# Redesigning a nanobody against an Aquimarina DUF1573 protein

The target is a DUF1573 domain-containing protein from Aquimarina, possibly just one domain of it: MKTKITYVLASIIFSFALSSCGNSNQDNTAETLAMHTEPNEQKSNTAVAVMTFSETEFDFGTVAEGDILEHTFSFTNTGNAPLVIVNAKGSCGCTVSNWPKEPIAPGATEKMLVKFNTNGKPNQQNKQVTITTNSAVGKQILKIKAMVTPKIKNAVSGIPLSK

The starting binder is a nanobody (VHH): QVQLVESGGGLVQAGGTLKLSCAASGSIDDFYWMAWYRQAPGKQRELVASILGGEFTNYADSVKGRFTISKDNAENTLYLRMNSLKPEDTAVYYCKALYLRGSRFDYYWGQGTQVTVSS

Folding the sequences together gives this model.
């Protein structure tokens, strides 16, 4: 072992001033090379689509029964693979039209038009649109709300509704 | 490397039926999404029908109920059965496929096949 050490002083002064520069340059070199070999592919060598909406819920407020309500939801494919919408289905009275049928490129923003026919659906209405895609989540839910004023008022009750 | 070759086009009378085929050649036999497009003279190319994973289909409104898209994985071939053809279905029909591999994706187009529907 030994140690003994007599060499300690000589090496310390010089090597230290700089040698190391404290950073062990070898690490820096390896890290630099790694960036040029496409290391990003390591995190996920899987192409993944991600459907990201700017909003997932919309409230129409108070409306009259019989109105056809429309709202456009905007979404972006924030993944690294084409996003494919397999199906988009609304609950009763709610229809989805005008949604993209082609694959949506990574980074692209698209729109989904939702219509709600309020005829026969008075009072508080809460509707859902279920969207099925090739994303990892698979299904996403959009929600719409409306307070629907009934067509027929209680004017026939003998007591005026407006006071 | 991968080629899509359409066939089955031709001249047919209105009300008739055609079956288009798109055979994929090369090493790829599991396309993520495939579709038929068509381009009528003087018009832009439009999506007619698509299929995802061999099961999930979409159709343009103008062909819904008349056309059927399907895929035979064993033959690596996409089909479009066209029933009740109308003169407005006259177009060049193109096959398109999307392949996904790792973190990249590739699109392929066929050369097209002419469909002409006489009144």
């Amino acid at each position: 072992m030994k140690t003994k050490i007599t060499y300690v002083l000589a090496s310390i002064i010089f090597s230290f001033a700089l040698s190391s520069c404290g950073n062990s340059n070898q690490d820096n070199t390896a890290e630099t090379l790694a960036m040029h070999t496409e290391p990003n592919e390591q995190k996920s060598n899987t192409a993944v689509a991600v459907m990201t909406f700017s909003e997932t819920e919309f409230d129409f407020g108070t409306v009259a029964e019989g109105d056809i309500l429309e709202h456009t939801f905007s979404f972006t494919n924030t993944g690294n693979a084409p996003l494919v919408i397999v199906n988009a289905k609304g609950s009763c009275g709610c229809t989805v039209s005008n949604w993209p049928k082609e694959p949506i490129a990574p980074g692209a923003t698209e729109k989904m038009l939702v219509k709600f026919n309020t005829n026969g659906k008075p009072n508080q209405q809460n509707k859902q649109v279920t969207i099925t895609t090739n994303s990892a989540v698979g299904k996403q839910i959009l929600k719409i709300k409306a307070m629907v004023t009934p067509k027929i008022k209680n004017a026939v009750s003998g007591i005026p509704l407006s006071k | 490397q991968v080629q899509l070759v359409e066939s089955g086009g031709g001249l047919v009378q209105a009300g008739g039926t055609l079956k288009l085929s798109c055979a994929a050649s090369g090493s790829i036999d599991d396309f993520y999404w495939m579709a038929w497009y068509r381009q009528a003279p003087g018009k832009q190319r439009e999506l007619v029908a698509s299929i995802l994973g061999g099961e999930f289909t979409n159709y343009a409104d103008s062909v819904k109920g008349r056309f059927t898209i399907s895929k035979d994985n064993a033959e690596n071939t996409l089909y479009l059965r066209m029933n009740s053809l109308k003169p407005e279905d006259t177009a060049v029909y193109y096959c398109k496929a999307l392949y996904l591999r790792g973190s990249r994706f590739d699109y392929y187009w066929g050369q097209g096949t002419q469909v002409t529907v006489s009144s």

Residues are numbered sequentially along each chain, not by an antibody scheme. Every structure and binding effect described here is a computed prediction, not a measurement.

The site is mostly loops. The target's A81, P82, V84, P103 and P106 offer small nonpolar surfaces, with V86 on a neighbouring strand and the charged pair K101 and E102 alongside. In the starting model, the nanobody's CDR3 covers the prolines, its CDR2 meets the valines and K101, and its W33 in CDR1 rests on P103. Its framework residue Y37 hydrogen-bonds to the target's E102.

Each design is made from the running best and compared with it. Replacements always refer to the binder.

1. What does N58→H do in CDR2? The design ranks about level with the starting nanobody, which remains the running best. Asparagine lies against the target's K101, and histidine takes over the same contact. Trading a polar amide for a small polar ring seems to offer the lysine little that is new.

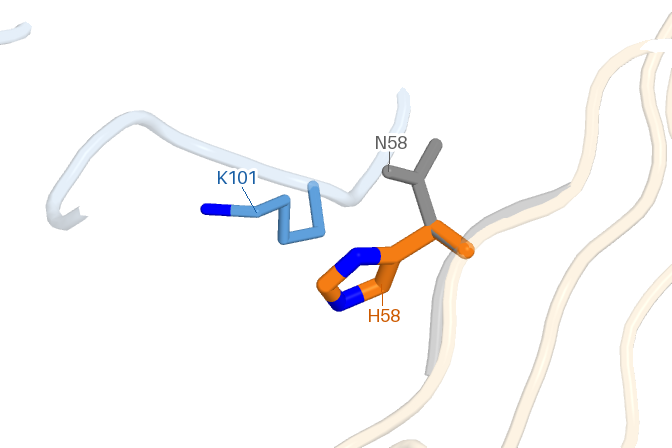
N58→H beside the target's K101, with the old side chain in gray, the new one in orange and target residues in blue. In every panel, a dashed line is a polar contact in that particular model; some don't hold up in repeat predictions, and the text doesn't count them.

2. How does F105→Q fare in CDR3? The ranking hardly moves, and F105 stays. Phenylalanine spans the target's A81, P82 and P106, while glutamine holds only P82. The binder also loses the backbone hydrogen bond from G102 to the target's A47, and the packing of S103 and Y107 against the target's N45 and P103. Its L100 settles onto P82, which may partly compensate.

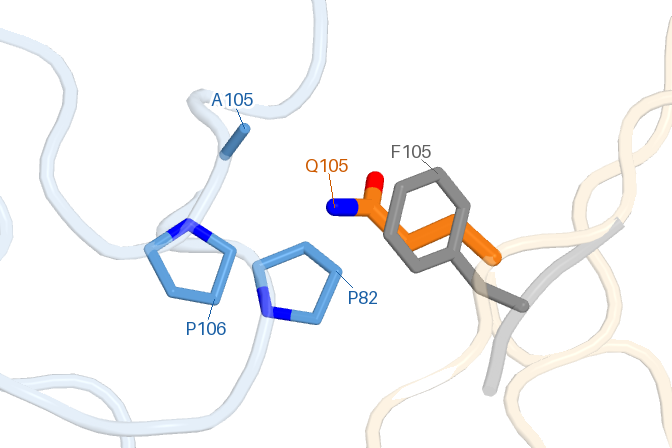
F105→Q with the target's P82, A105 and P106.

3. What happens with W33→F/S50→T/L100→P, one replacement in each CDR? This design ranks far lower and is dropped. No reliable binding arrangement is predicted, so there are no new contacts to inspect. Beforehand, W33 rests on the target's P103, S50 grazes K101, and L100 brushes A47, A81 and P82. A smaller ring at 33 could uncover P103, and proline could distort the CDR3 backbone, but the blame cannot be divided among the three.

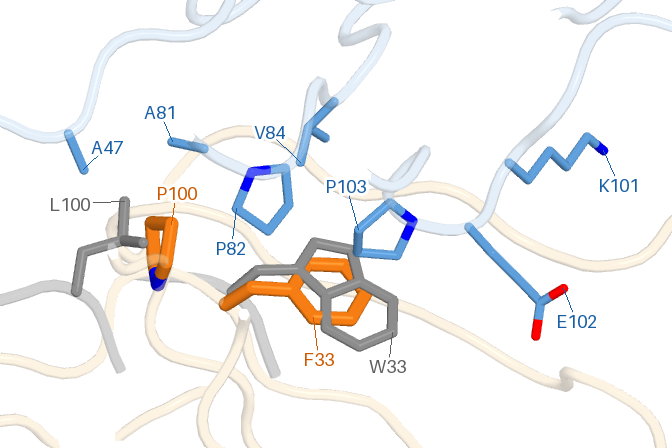
W33→F and L100→P laid onto the earlier pose, near the target's A47, A81, P82, V84 and K101 to P103.

4. Does F56→Y in CDR2 make a difference? It ranks much the same, so F56 is retained. Both rings sit against the target's V86. Valine's side chain has no hydrogen-bonding group for tyrosine's hydroxyl, so the ring they share probably does the work.

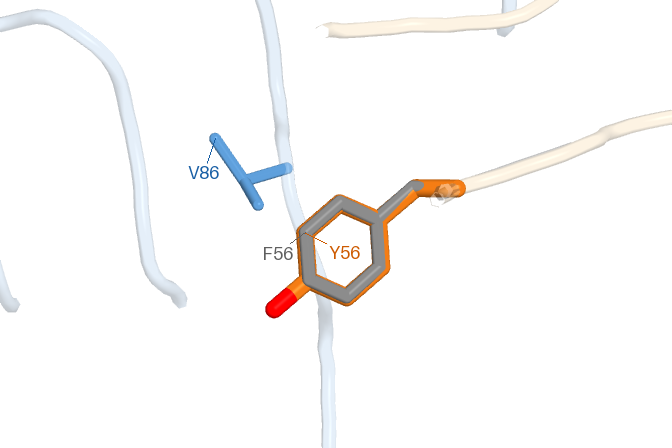
F56→Y next to the target's V86.

5. What about Y107→F, toward the end of CDR3? The design ranks alongside the running best and does not replace it. Tyrosine touches the target's P103, and phenylalanine reaches both P103 and P82 as the binder shifts position. Aromatic faces suit proline rings, but the added contact brings no clear predicted benefit, and the hydroxyl looks dispensable.

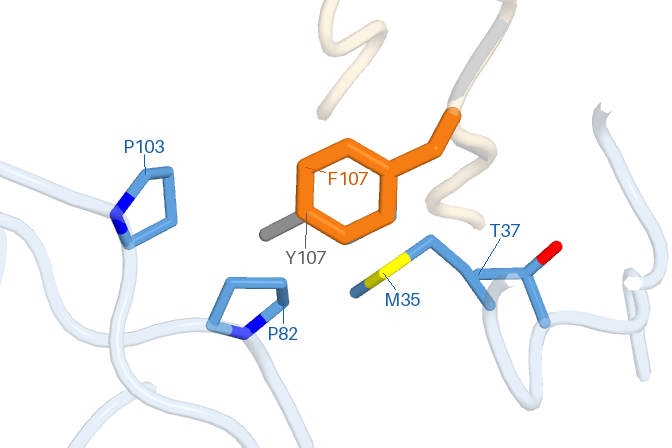
Y107→F with the target's M35, T37, P82 and P103.

6. How does F105→Y compare? Its rank is essentially unchanged, and the starting design carries on. Tyrosine covers the target's A81, P82 and P106 just as phenylalanine does, so the patch has room for a hydroxyl. Elsewhere, the binder's Y37 loses its hydrogen bond to the target's E102 without an evident net cost.

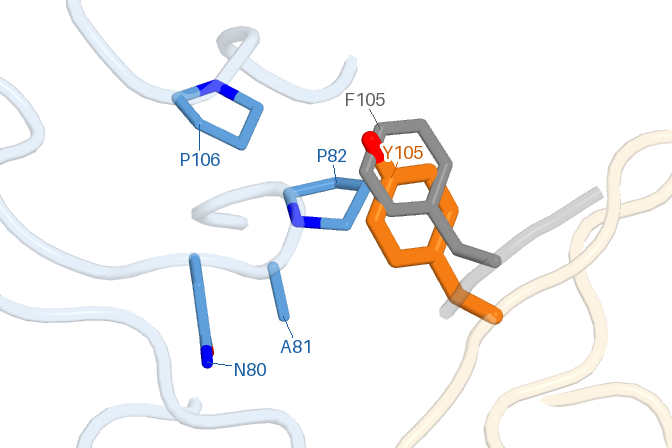
F105→Y among the target's N80, A81, P82 and P106.

7. And F105→S? This too ranks about the same and is not kept. Serine retains only the target's P82, the pose moves, and the binder's G102 and S103 lose their hydrogen bond to A47 and packing against N45, respectively. With glutamine, tyrosine and serine all tolerated, the ring at 105 appears to matter less in the starting design than its broad contact suggests.

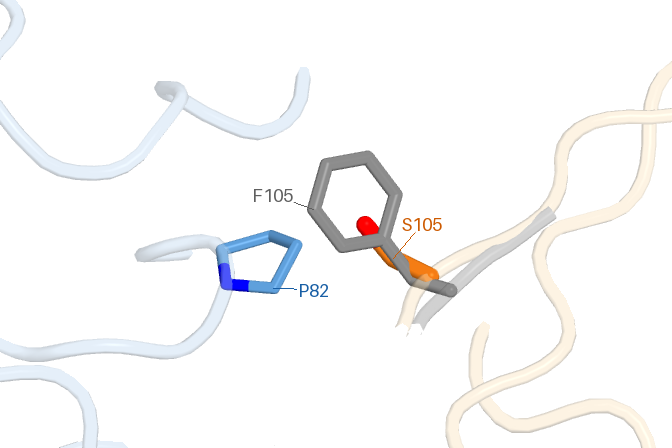
F105→S beside the target's P82.

8. What comes of G102→M in CDR3? The design ties, roughly, with the running best, and glycine stays. Glycine makes a backbone hydrogen bond with the target's A47, whereas methionine only skims that residue. The binder's Y32, S103 and F105 also lose their packing against the target's N134, N45 and A81. These contacts apparently contribute little to predicted binding.

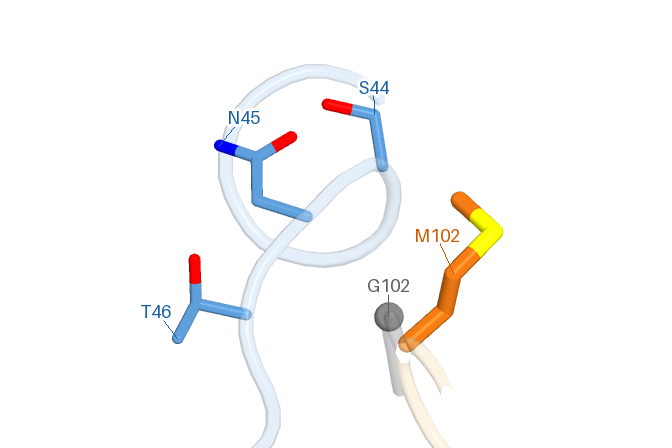
G102→M near the target's S44, N45 and T46.

9. What does F31→N do in CDR1? It ranks higher and becomes the running best. Neither residue has a consistent contact with the target, but the binder repositions. Its L100 now lies against the target's P82 and V84, and its F105 reaches P103. In exchange, Y32 loses its packing against the target's N134, G102 its hydrogen bond to A47, and S103 its packing against N45. The gain may come from seating CDR3 better on the nonpolar patch, though the contacts do not show how residue 31 brings that about.

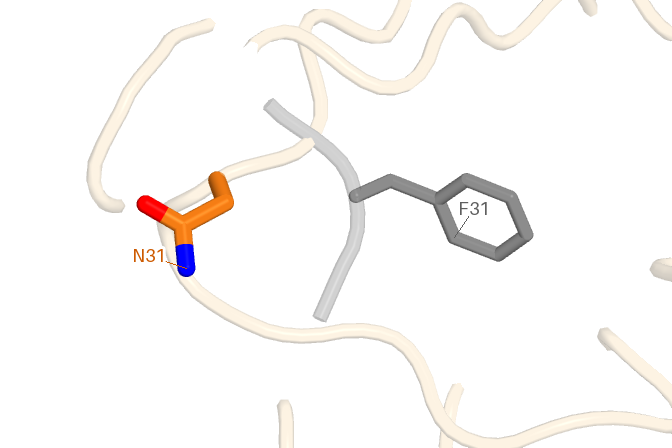
F31→N, with no target residue close enough to draw.

10. How does Y99→T in CDR3 turn out? The design ranks far lower, so Y99 is kept. Tyrosine only brushes the target's P82, and threonine makes no lasting contact. The pose changes, with the binder's L100 leaving the target's V84 and its L52 picking up N134. So faint a direct contact hardly explains the size of the drop. A plausible inference is that the large ring supports the shape of CDR3 and positions its neighbours.

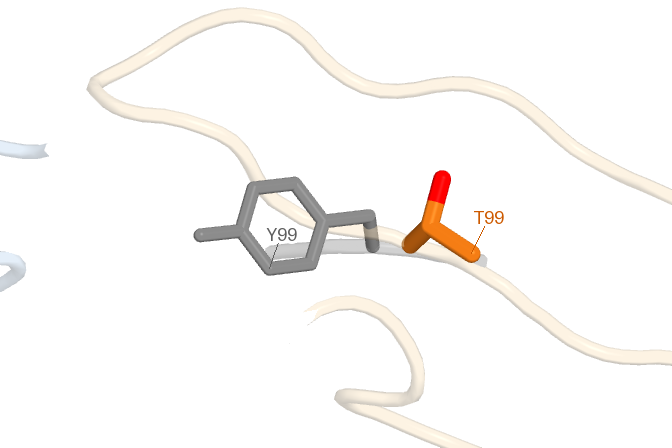
Y99→T, with no target residue near enough to be shown.

11. What is the effect of L98→I, next door in CDR3? The ranking stays about where it was, and leucine remains. Leucine bridges the target's P82 and P103, while isoleucine, which branches closer to the backbone, keeps only P103. In the shifted pose, the binder's W33 gains the target's E102 and its F105 loses I104. Either aliphatic shape seems acceptable here.

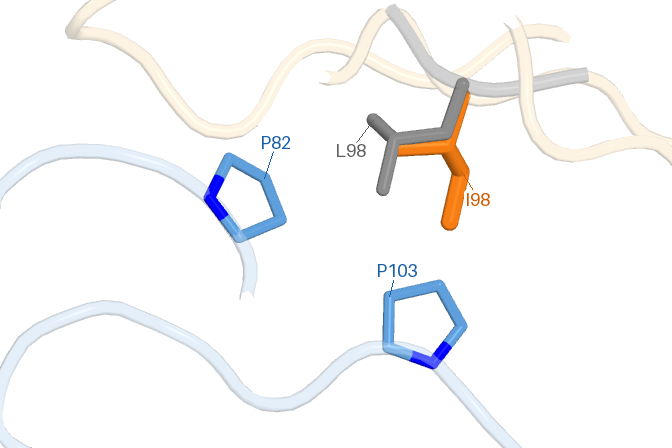
L98→I with the target's P82 and P103.

12. What does N58→F bring? The design ranks higher and takes over as the running best, now carrying N31 and F58. The partner is still the target's K101, so the difference probably lies in the quality of that contact. Lysine has a long hydrocarbon stem that a phenyl ring can cover, and a charged tip that can interact with an aromatic face. Histidine's smaller, more polar ring is less suited to both, which would fit its neutral result earlier.

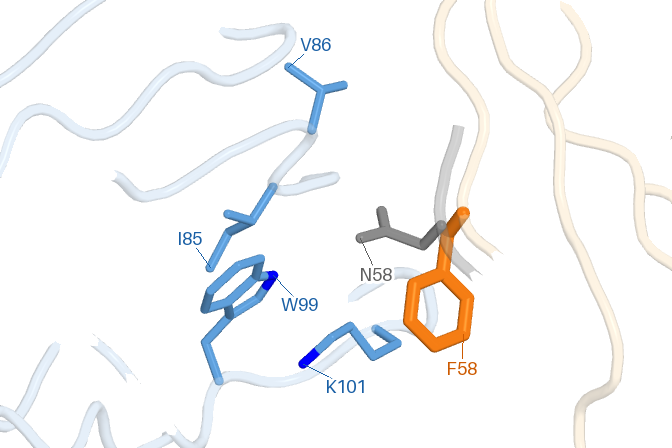
N58→F with the target's I85, V86, W99 and K101.

13. How does L52→Y in CDR2 fare? It ranks on a par with the running best and is not adopted. Leucine touches the target's V84, and the longer tyrosine keeps that contact while extending to N134. Around the target's E102, the binder's W33 gains packing and its Y37 loses it. The larger ring fits, but gives no clear advantage by itself.

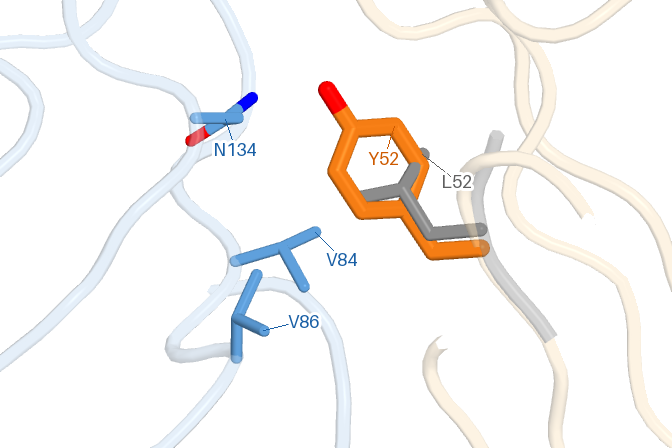
L52→Y near the target's V84, V86 and N134.

14. What happens with W33→F/Y99→K/F105→D? The design ranks far lower, and the running best stands. The complex cannot be modelled with confidence. Before these replacements, W33 covers the target's V84 and P103, Y99 grazes P82, and F105 lies along P82, P103, I104 and A105. Aspartate would put a charge against that largely nonpolar stretch, while lysine removes the ring suspected of supporting CDR3. W33→F has now appeared in two designs that rank far lower, but never alone, so its share is unknown.

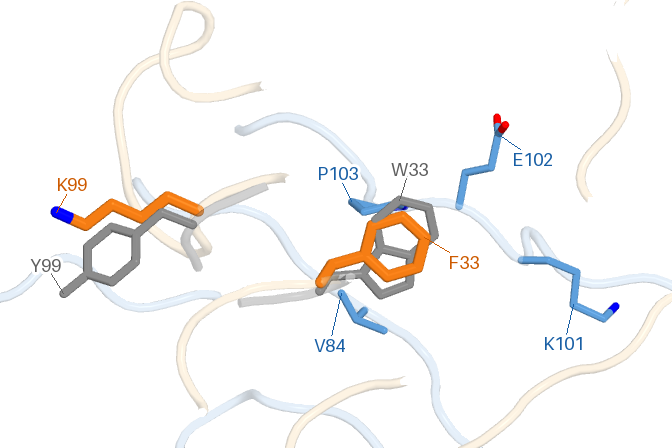
W33→F and Y99→K laid onto the earlier pose, near the target's V84, K101, E102 and P103.

15. What about L52→Y/L100→M/G102→S? This combination ranks higher, and all three replacements enter the running best. Y52 again adds the target's N134 to its V84 contact. Where leucine at 100 meets the target's P82 and V84, the longer, more flexible methionine also reaches L83 and P103, spanning both loops. S102, like glycine, only skirts the target's A47 and N80 to P82, and the binder's W33 trades V84 for E102. Since L52→Y alone changed little, methionine's wider nonpolar coverage is an appealing explanation, but this design does not isolate it.

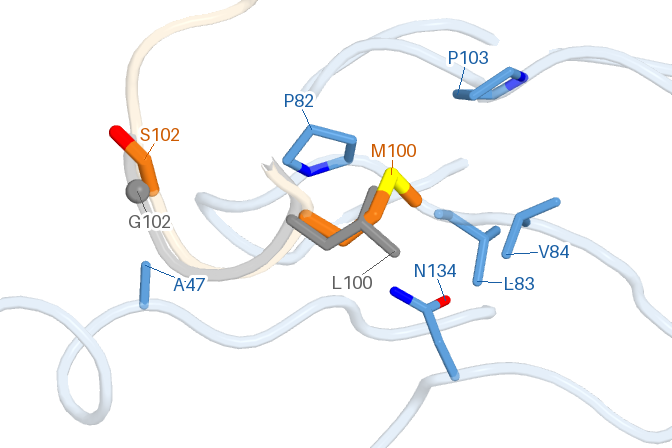
L100→M and G102→S with the target's A47, P82, L83, V84, P103 and N134.

16. How does F58→Y/S102→A/S103→N compare? The ranking shows no real change, and none of the three is carried forward. Y58 keeps an aromatic ring against the target's K101, and A102 is as loosely engaged as serine. N103 makes firmer contact with the target's N80, which S103 only brushes along with A47. Taken together, the replacements suggest that 58 accepts a hydroxyl and that the CDR3 tip is permissive.

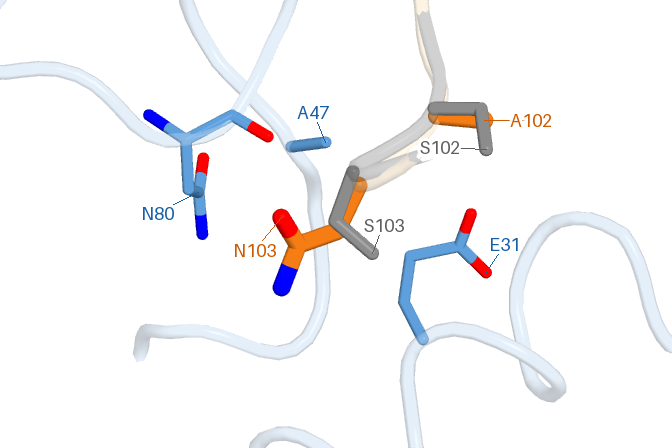
S102→A and S103→N near the target's E31, A47 and N80.

17. What does the reversion S102→G do? It ranks about the same, so S102 stays. Serine's light touches around the target's A47 and N80 to P82 give way to no stable contact, and the binder shifts. Its W33, L47 and F56 gain the target's V84, K101 and T133, respectively, while L98 loses P82 and M100 loses V84 and P103. Serine therefore seems unnecessary for the gain in design 15. That points toward M100, perhaps together with Y52, although not all of methionine's added contacts appear to be needed.

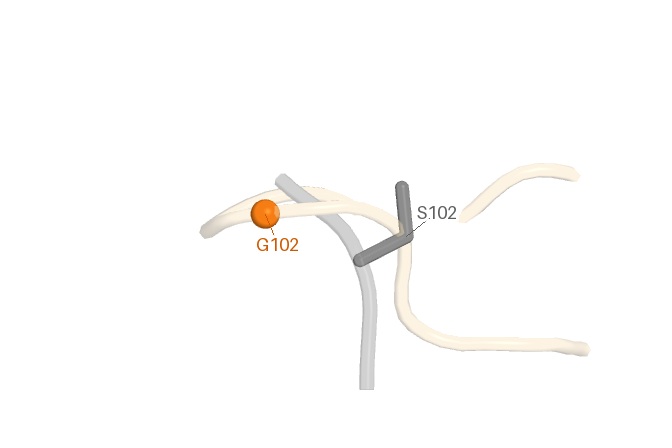
S102→G, with no target residue within drawing distance.

The best design overall is design 15, which carries F31→N/L52→Y/N58→F/L100→M/G102→S. It ranks far higher than the starting nanobody, and its interface is predicted with confidence.

Its sequence is: QVQLVESGGGLVQAGGTLKLSCAASGSIDDNYWMAWYRQAPGKQRELVASIYGGEFTFYADSVKGRFTISKDNAENTLYLRMNSLKPEDTAVYYCKALYMRSSRFDYYWGQGTQVTVSS

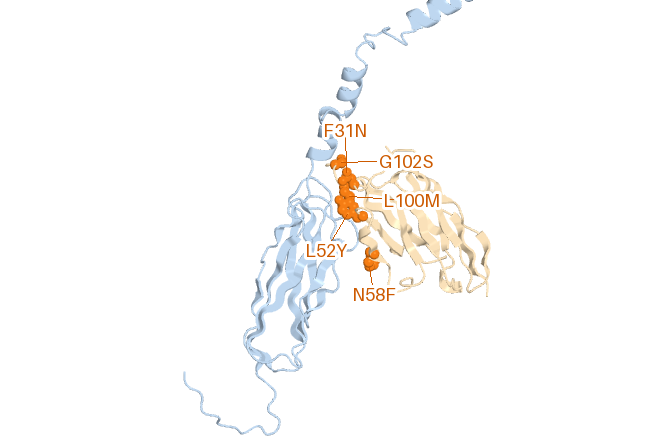
The whole final complex, with the target in pale blue, the binder in pale orange and the side chains that differ from the start as orange spheres.

So what does this target want from a binder? The predictions favor nonpolar coverage of the target's P82 to V84 and P103. The binder supplies this with an aliphatic residue at 98, methionine at 100, W33 and F105, although 105 also accepts neutral polar residues in the starting design. In CDR2, they favor phenylalanine, or probably tyrosine, at 58 against the target's K101. Either ring serves at 56 against V86, and leucine or tyrosine at 52 against V84. The target's E102 is met by a hydrogen bond from the binder's Y37 and a salt bridge from its K96, though neither position was varied.

Away from the main contacts, the predictions favor asparagine over phenylalanine at binder position 31 and keeping tyrosine at 99, while the CDR3 tip at 102 and 103 leaves room for choice. The clearest thing to avoid is Y99→T. W33→F, S50→T, L100→P, Y99→K and F105→D also call for caution, but each ranks far lower only as part of a combination.